The target was a BlaI/MecI/CopY family transcriptional regulator from Ruminococcus.

Target sequence: MIEYIKEAELRVMNIFWQNNDDGLTKGDVLQHCEKLKYPYKKDYVRNTVKRLEKRGFIKIVGTRKGGTRFAYVYKPLLSKADFWFSLADLNENEVKELITLCNDFLTNHT

Starting minibinder sequence: MTKEEVKEKLGKQASQLLRMADEMAKKKGGDWKAKRAPILIIILEILVEKQGLDLTDDEITKIGLRILDEFAKEDQ

Backbone model:
Amino acid sequence: MIEYIKEAELRVMNIFWQNNDDGLTKGDVLQHCEKLKYPYKKDYVRNTVKRLEKRGFIKIVGTRKGGTRFAYVYKPLLSKADFWFSLADLNENEVKELITLCNDFLTNHT
Amino acid sequence: MTKEEVKEKLGKQASQLLRMADEMAKKKGGDWKAKRAPILIIILEILVEKQGLDLTDDEITKIGLRILDEFAKEDQ
């Protein structure tokens, strides 16, 4: 198990990236987790979203009214690709080397 | 191939590539060990795209986590 990013955090980030255009509230994320049959309780999902926002992986972009309450709407700060490249902290040459490595591997291991 | 066979093949490919990336960095005096997780996800995404594999984000993530767990056990 990687200690840097939890499975639940990765799953929630994927939910955000798959639903990027409208943004999501914490309640929306919970509904997606339930639809995907992820075994997370309401408070765990809400805390996961809070942690992702605190870490700067998602940002608040607005609010949405549901009767008498406001709910924050979140969006990911970066695209999925930009997120992983940012965490890898690779320079341009290292990115090219990695891509070349993958391409050469597929050509030579058919 | 069954979907389970596709996942097993992808896992073997990604594990080999991650090991090769570590060796390349070692030869140049670098170390990608601390960046294993994001590098592995990048490798998996490239492999899925180049081979046209029909896998969900969750399936790819689970493969990645399993590989990282295996590498962590080898370090013991």
């Amino acid at each position: 198990m990687i200690e840097y990013i939890k499975e639940a955090e990765l799953r929630v980030m994927n939910i955000f990236w798959q639903n990027n255009d409208d943004g999501l509230t914490k309640g929306d994320v919970l509904q997606h987790c339930e639809k995907l049959k992820y075994p997370y309780k309401k408070d765990y999902v809400r805390n996961t979203v809070k942690r992702l926002e605190k870490r700067g992986f998602i940002k608040i972009v607005g609010t949405r009214k549901g009767g008498t309450r406001f709910a924050y709407v979140y969006k990911p700060l970066l695209s999925k690709a930009d997120f992983w490249f940012s965490l890898a902290d690779l320079n341009e040459n290292e990115v090219k080397e990695l891509i070349t490595l993958c391409n050469d591997f597929l050509t030579n291991h058919t | 191939m069954t979907k389970e066979e596709v996942k097993e093949k992808l896992g073997k490919q990604a594990s080999q590539l991650l090991r090769m990336a570590d060796e390349m960095a070692k030869k140049k005096g670098g170390d990608w060990k601390a960046k294993r997780a994001p590098i592995l996800i990048i490798i998996l995404e490239i492999l899925v795209e180049k081979q046209g594999l029909d896998l969900t984000d969750d399936e790819i993530t689970k493969i990645g986590l399993r590989i990282l767990d295996e590498f962590a056990k080898e370090d013991q």

All structures and binding effects described here came from computation, not from experiments.

The first candidate carried G30->K, in the loop after the binder's first helix, and its predicted affinity was higher than that of the starting design. Glycine had made no steady contact, whereas lysine reached the target's E94, lay against it and formed a salt bridge. Placing a positive charge beside that acidic side chain probably explained the gain, and K30 was carried forward.

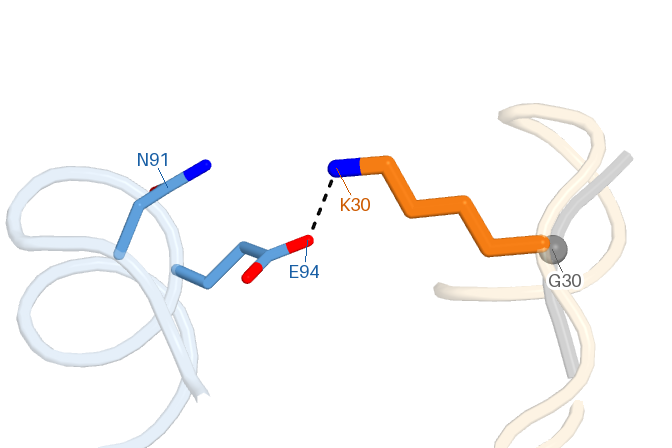
G30->K beside the target's N91 and E94, with the old side chain in gray, the new one in orange and target residues in blue. Only one of the repeated predictions is pictured each time, with dashes for its possible hydrogen bonds; the description keeps to bonds found in a majority of the models.

L17->G, in the binder's first helix, was predicted to be harmful. Leucine had nestled against the target's L101, C102 and F105, while glycine only grazed L101. The binder's M20 also lost its contact with the target's F105, and its K30 no longer lay against the target's E94. Removing the side chain likely left a gap over this hydrophobic patch, and glycine also tends to destabilize helices. Leucine stayed.

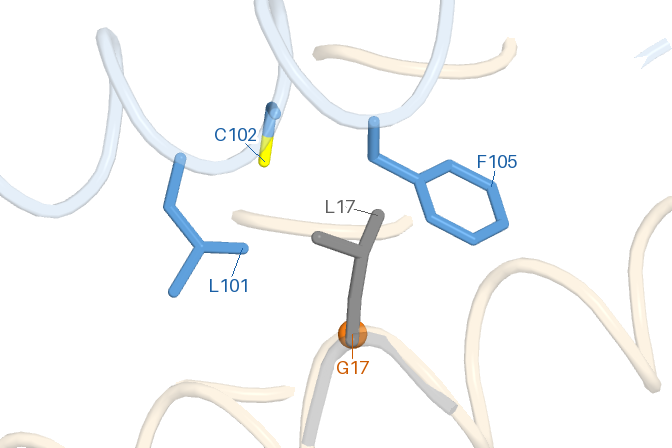
L17->G with the target's L101, C102 and F105.

Near the end of the same helix, K28->H left predicted affinity about the same. Lysine had formed a salt bridge with the target's E97, which the shorter, mostly uncharged histidine hardly reached. That bridge therefore seemed dispensable, but the change offered no advantage and was set aside.

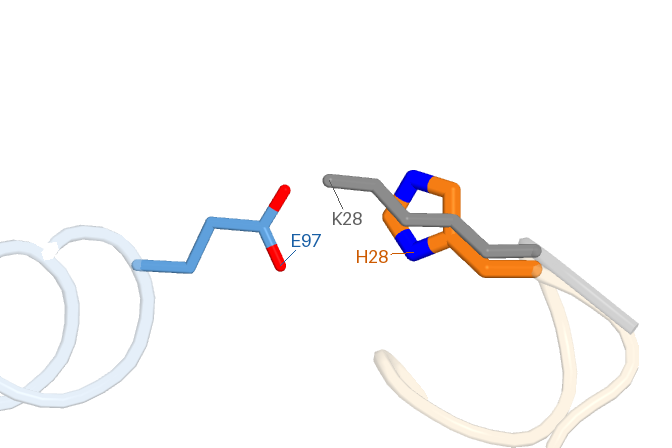
K28->H next to the target's E97.

A candidate with D57->Q, in the binder's third helix, came out behind the best design so far in the prediction. Aspartate had touched the target's N14, hydrogen bonded to its Q18 and formed a salt bridge with its K80. Glutamine still touched N14, but it lost the bond to Q18 and made only a hydrogen bond to K80. The site appeared to prefer a short, negatively charged side chain, and the binder kept D57.

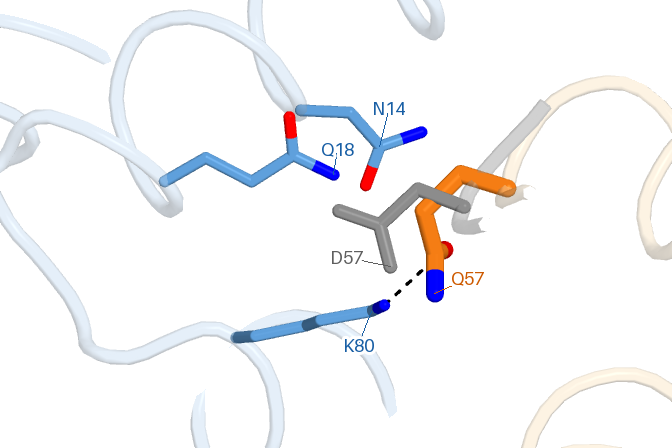
D57->Q among the target's N14, Q18 and K80.

K50->W, late in the binder's second helix, made little difference to predicted affinity. Lysine had rested on the target's L106, and tryptophan covered both that residue and the nearby N103, while the binder's K30 eased away from the target's E94. The broader reach of the ring brought no net benefit, so the change was not kept.

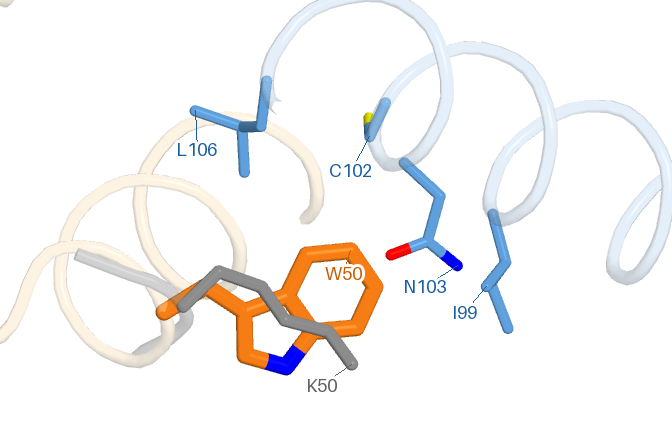
K50->W with the target's I99, C102, N103 and L106.

With I41->F, in the middle of the second helix, predicted affinity was much higher. Isoleucine had touched only the target's W84, but phenylalanine spanned W84 and L10, which lie far apart in the target's sequence. The binder's third helix gained contacts too: D58 hydrogen bonded to the target's Y38, T61 hydrogen bonded to the target's N14, and L65 met the target's L10. The larger ring may have filled a hydrophobic space and helped seat this side of the binder. This candidate became the best design so far.

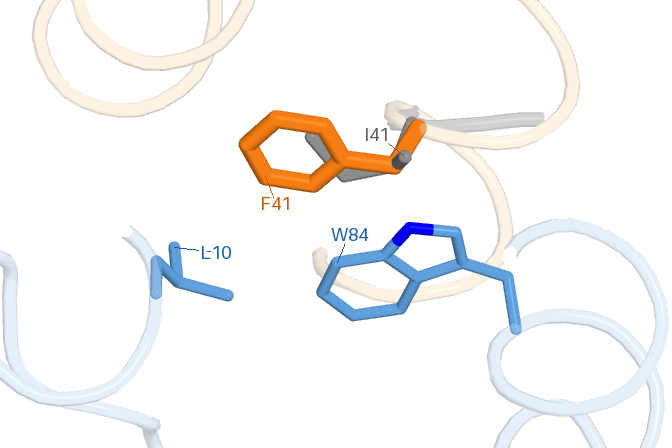
I41->F with the target's L10 and W84.

L65->Y, in the third helix, came out level with that design in the prediction. Leucine had leaned on the target's E7 and L10. Tyrosine kept both, added the target's K6, and hydrogen bonded to the target's backbone at I5 and K6. New hydrogen bonds often do little more than replace bonds to water, which may be why these did not pay off. Leucine was retained.

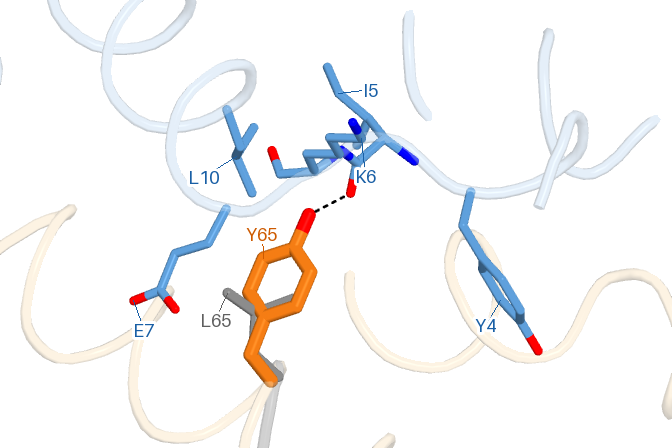
L65->Y alongside the target's Y4, I5, K6, E7 and L10.

A37->Q, early in the second helix, was predicted to be helpful. Alanine had only brushed the target's W84. Glutamine settled against W84, reached the target's Y4 and I5, and hydrogen bonded to the backbone of I5. Elsewhere, the binder's L65 picked up the target's Y4, although E45 lost its salt bridge to the target's K80 and D58 its hydrogen bond to the target's Y38. A better hold on the target's N-terminal loop seemed to outweigh those losses, and Q37 joined K30 and F41 in the best design so far.

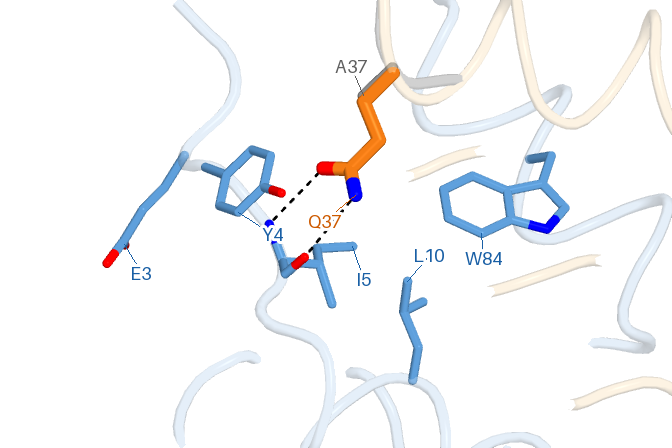
A37->Q with the target's E3, Y4, I5, L10 and W84.

F41->I restored the binder's original residue at that position, and it was predicted to be harmless. The side chain gave up the target's L10 but kept W84, while the binder's I43, E45 and I46 regained contact with the target's C102, K80 and I99, respectively. The same pair of residues had differed greatly before Q37 was present. One reading is that Q37, a helical turn away and also touching the target's W84, now supplied some of the same support. With no gain from reverting, F41 stayed.

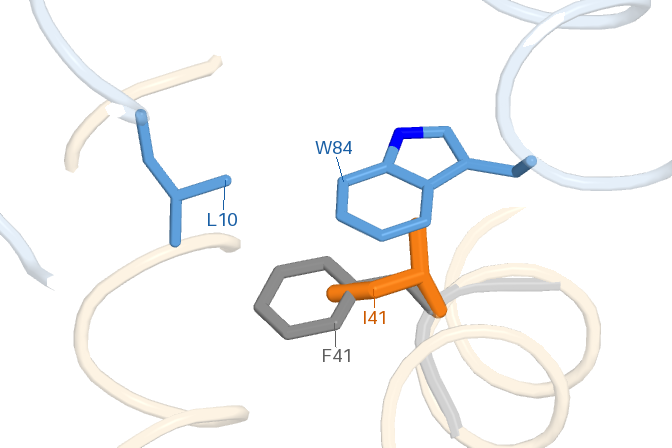
F41->I beside the target's L10 and W84.

In the loop between the binder's first two helices, W32->N had no clear effect on predicted affinity. Tryptophan had lain across the target's L90 and E94, whereas asparagine made no lasting contact, and the binder's K35 lost its hydrogen bond to the target's backbone at A88. Gains elsewhere, including the binder's M24 meeting the target's L101, may have compensated. The tryptophan seemed inessential but remained in place.

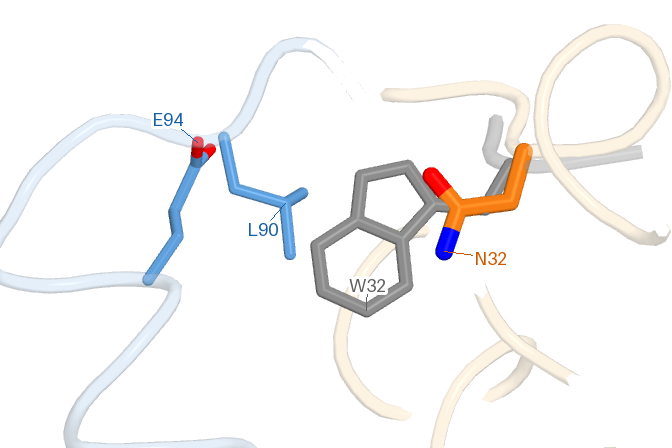
W32->N near the target's L90 and E94.

Q51->L, at the end of the second helix, was neutral in the prediction. Both side chains sat against the target's L106. Making this contact more hydrophobic recruited no new partner, and the change was dropped.

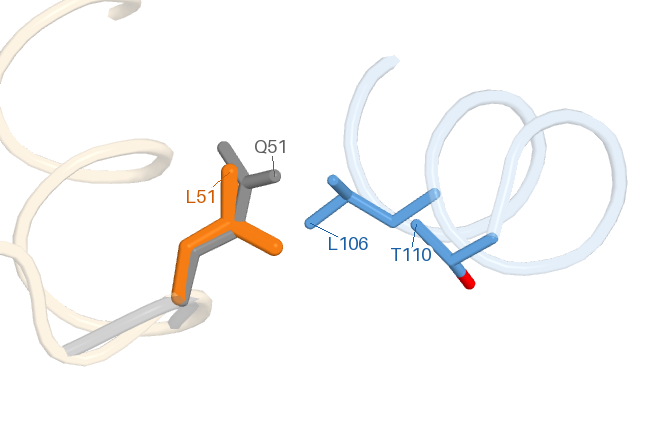
Q51->L with the target's L106 and T110.

The candidate carrying D58->E, in the third helix, came out neither ahead nor behind in the prediction. Like aspartate, glutamate formed a salt bridge with the target's R11 and touched its Y38. It added a hydrogen bond to Y38 but also brought its negative charge close to the target's E7. The attraction and repulsion may have cancelled, and aspartate was kept.

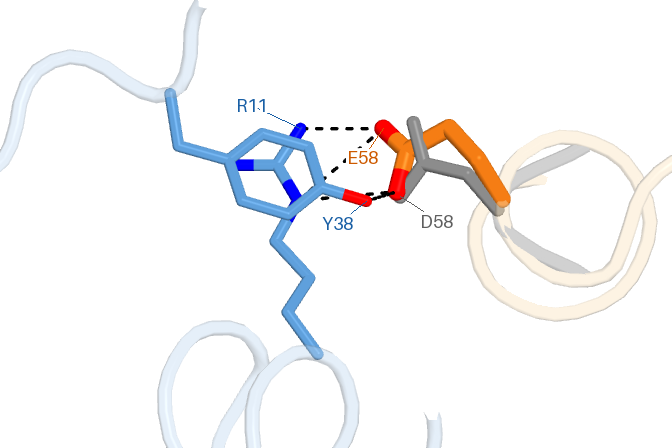
D58->E beside the target's R11 and Y38.

Back in the first helix, L17->F gave much the same predicted affinity as the best design so far. Phenylalanine preserved leucine's contacts with the target's L101, C102 and F105 and extended to its L98. However, the binder's I42 and I43 both lost touch with L98, so the ring appeared to take over a surface that was already covered. Together with the glycine result, this suggested that the position needed hydrophobic bulk and that leucine, which stayed, provided enough.

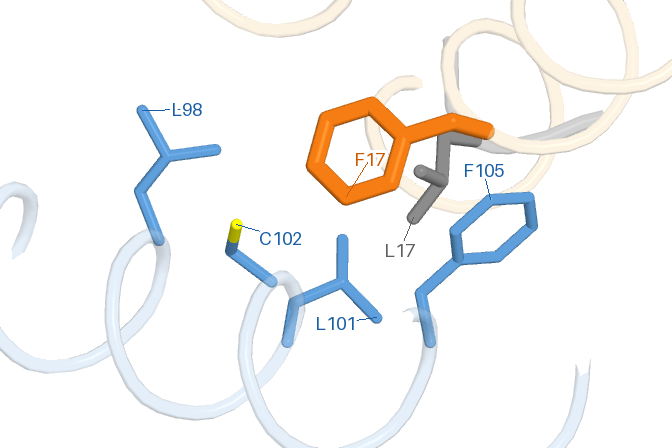
L17->F with the target's L98, L101, C102 and F105.

M24->S, farther along that helix, was predicted to be harmless. Methionine had lain against the target's E97, while serine had no steady partner, and the binder's E45 regained its salt bridge with the target's K80. The methionine contact seemed to contribute little, though nothing favored replacing it.

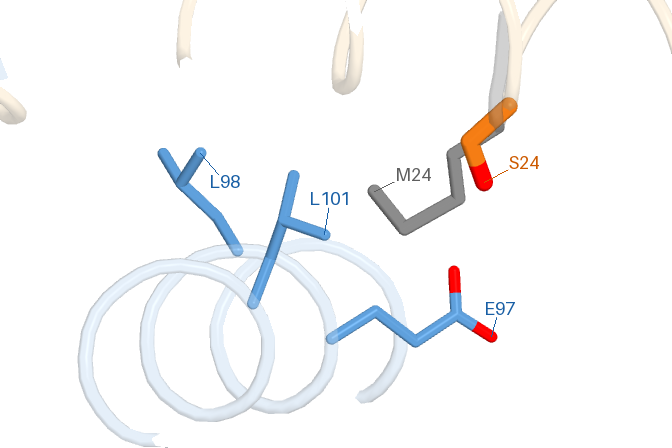
M24->S near the target's E97, L98 and L101.

Predicted affinity hardly moved with Q13->V, also in the first helix. Valine touched the target's F105 just as glutamine had, suggesting that this spot accepted either a polar or a small hydrophobic side chain. The best design so far was left unchanged.

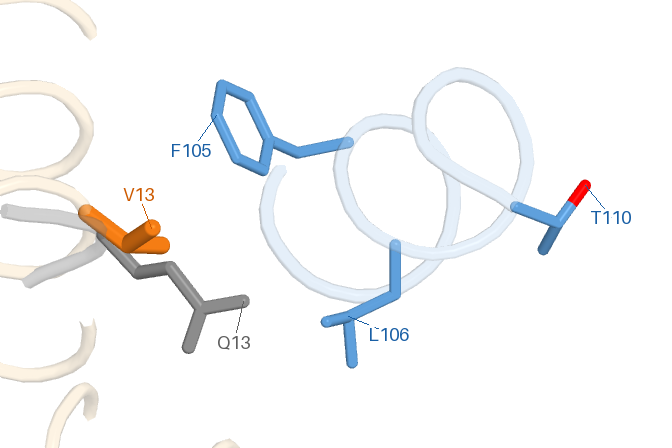
Q13->V with the target's F105, L106 and T110.

K30->R, in the loop after the first helix, came out even in the prediction. Arginine maintained lysine's salt bridge with the target's E94, lay against that residue and also bridged to the target's E97. A positive charge within reach of E94 seemed to be what mattered, and either side chain could provide it. Lysine was retained.

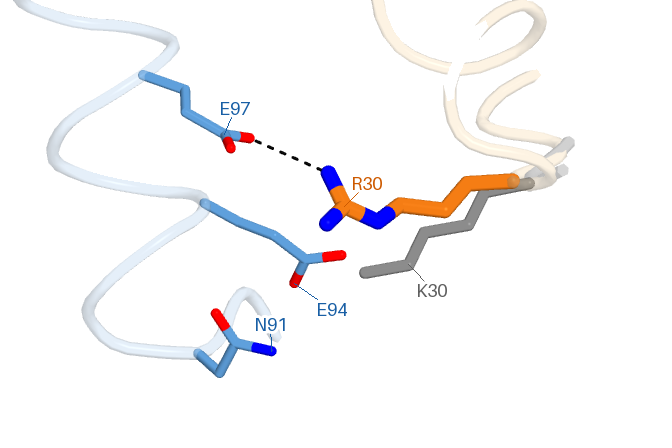
K30->R beside the target's N91, E94 and E97.

The best design overall combined G30->K, A37->Q and I41->F. Its predicted affinity was much higher than that of the starting design, and its interface was modelled with confidence.

Final sequence: MTKEEVKEKLGKQASQLLRMADEMAKKKGKDWKAKRQPILFIILEILVEKQGLDLTDDEITKIGLRILDEFAKEDQ

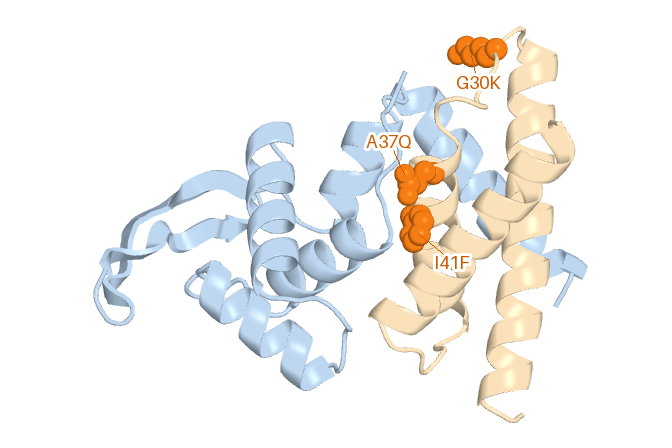
The whole final complex, with the target in pale blue, the binder in pale orange and the side chains from G30->K, A37->Q and I41->F as orange spheres.

For this target, the predictions favored a binder that covered the hydrophobic surfaces around the target's W84 and along its helix from L98 to L106. On that helix, the binder needed a substantial hydrophobic side chain at position 17, with leucine and phenylalanine serving about equally well. Near W84, where the binder's P38 and I42 also sat, the predictions favored a glutamine at 37 that reached the target's backbone and a phenylalanine at 41 that reached the target's L10, although isoleucine did about as well at 41 once Q37 was present.

Around these surfaces, the predictions favored matched charges: lysine or arginine at binder position 30 facing the target's E94, and aspartate at 57 facing the target's K80 and Q18. The changes to avoid were stripping the side chain from position 17 and trading the aspartate at 57 for neutral glutamine. Binder positions 13, 24, 28, 32, 50, 51, 58 and 65 each tolerated the one replacement tried, and extra contacts there did not by themselves raise predicted affinity.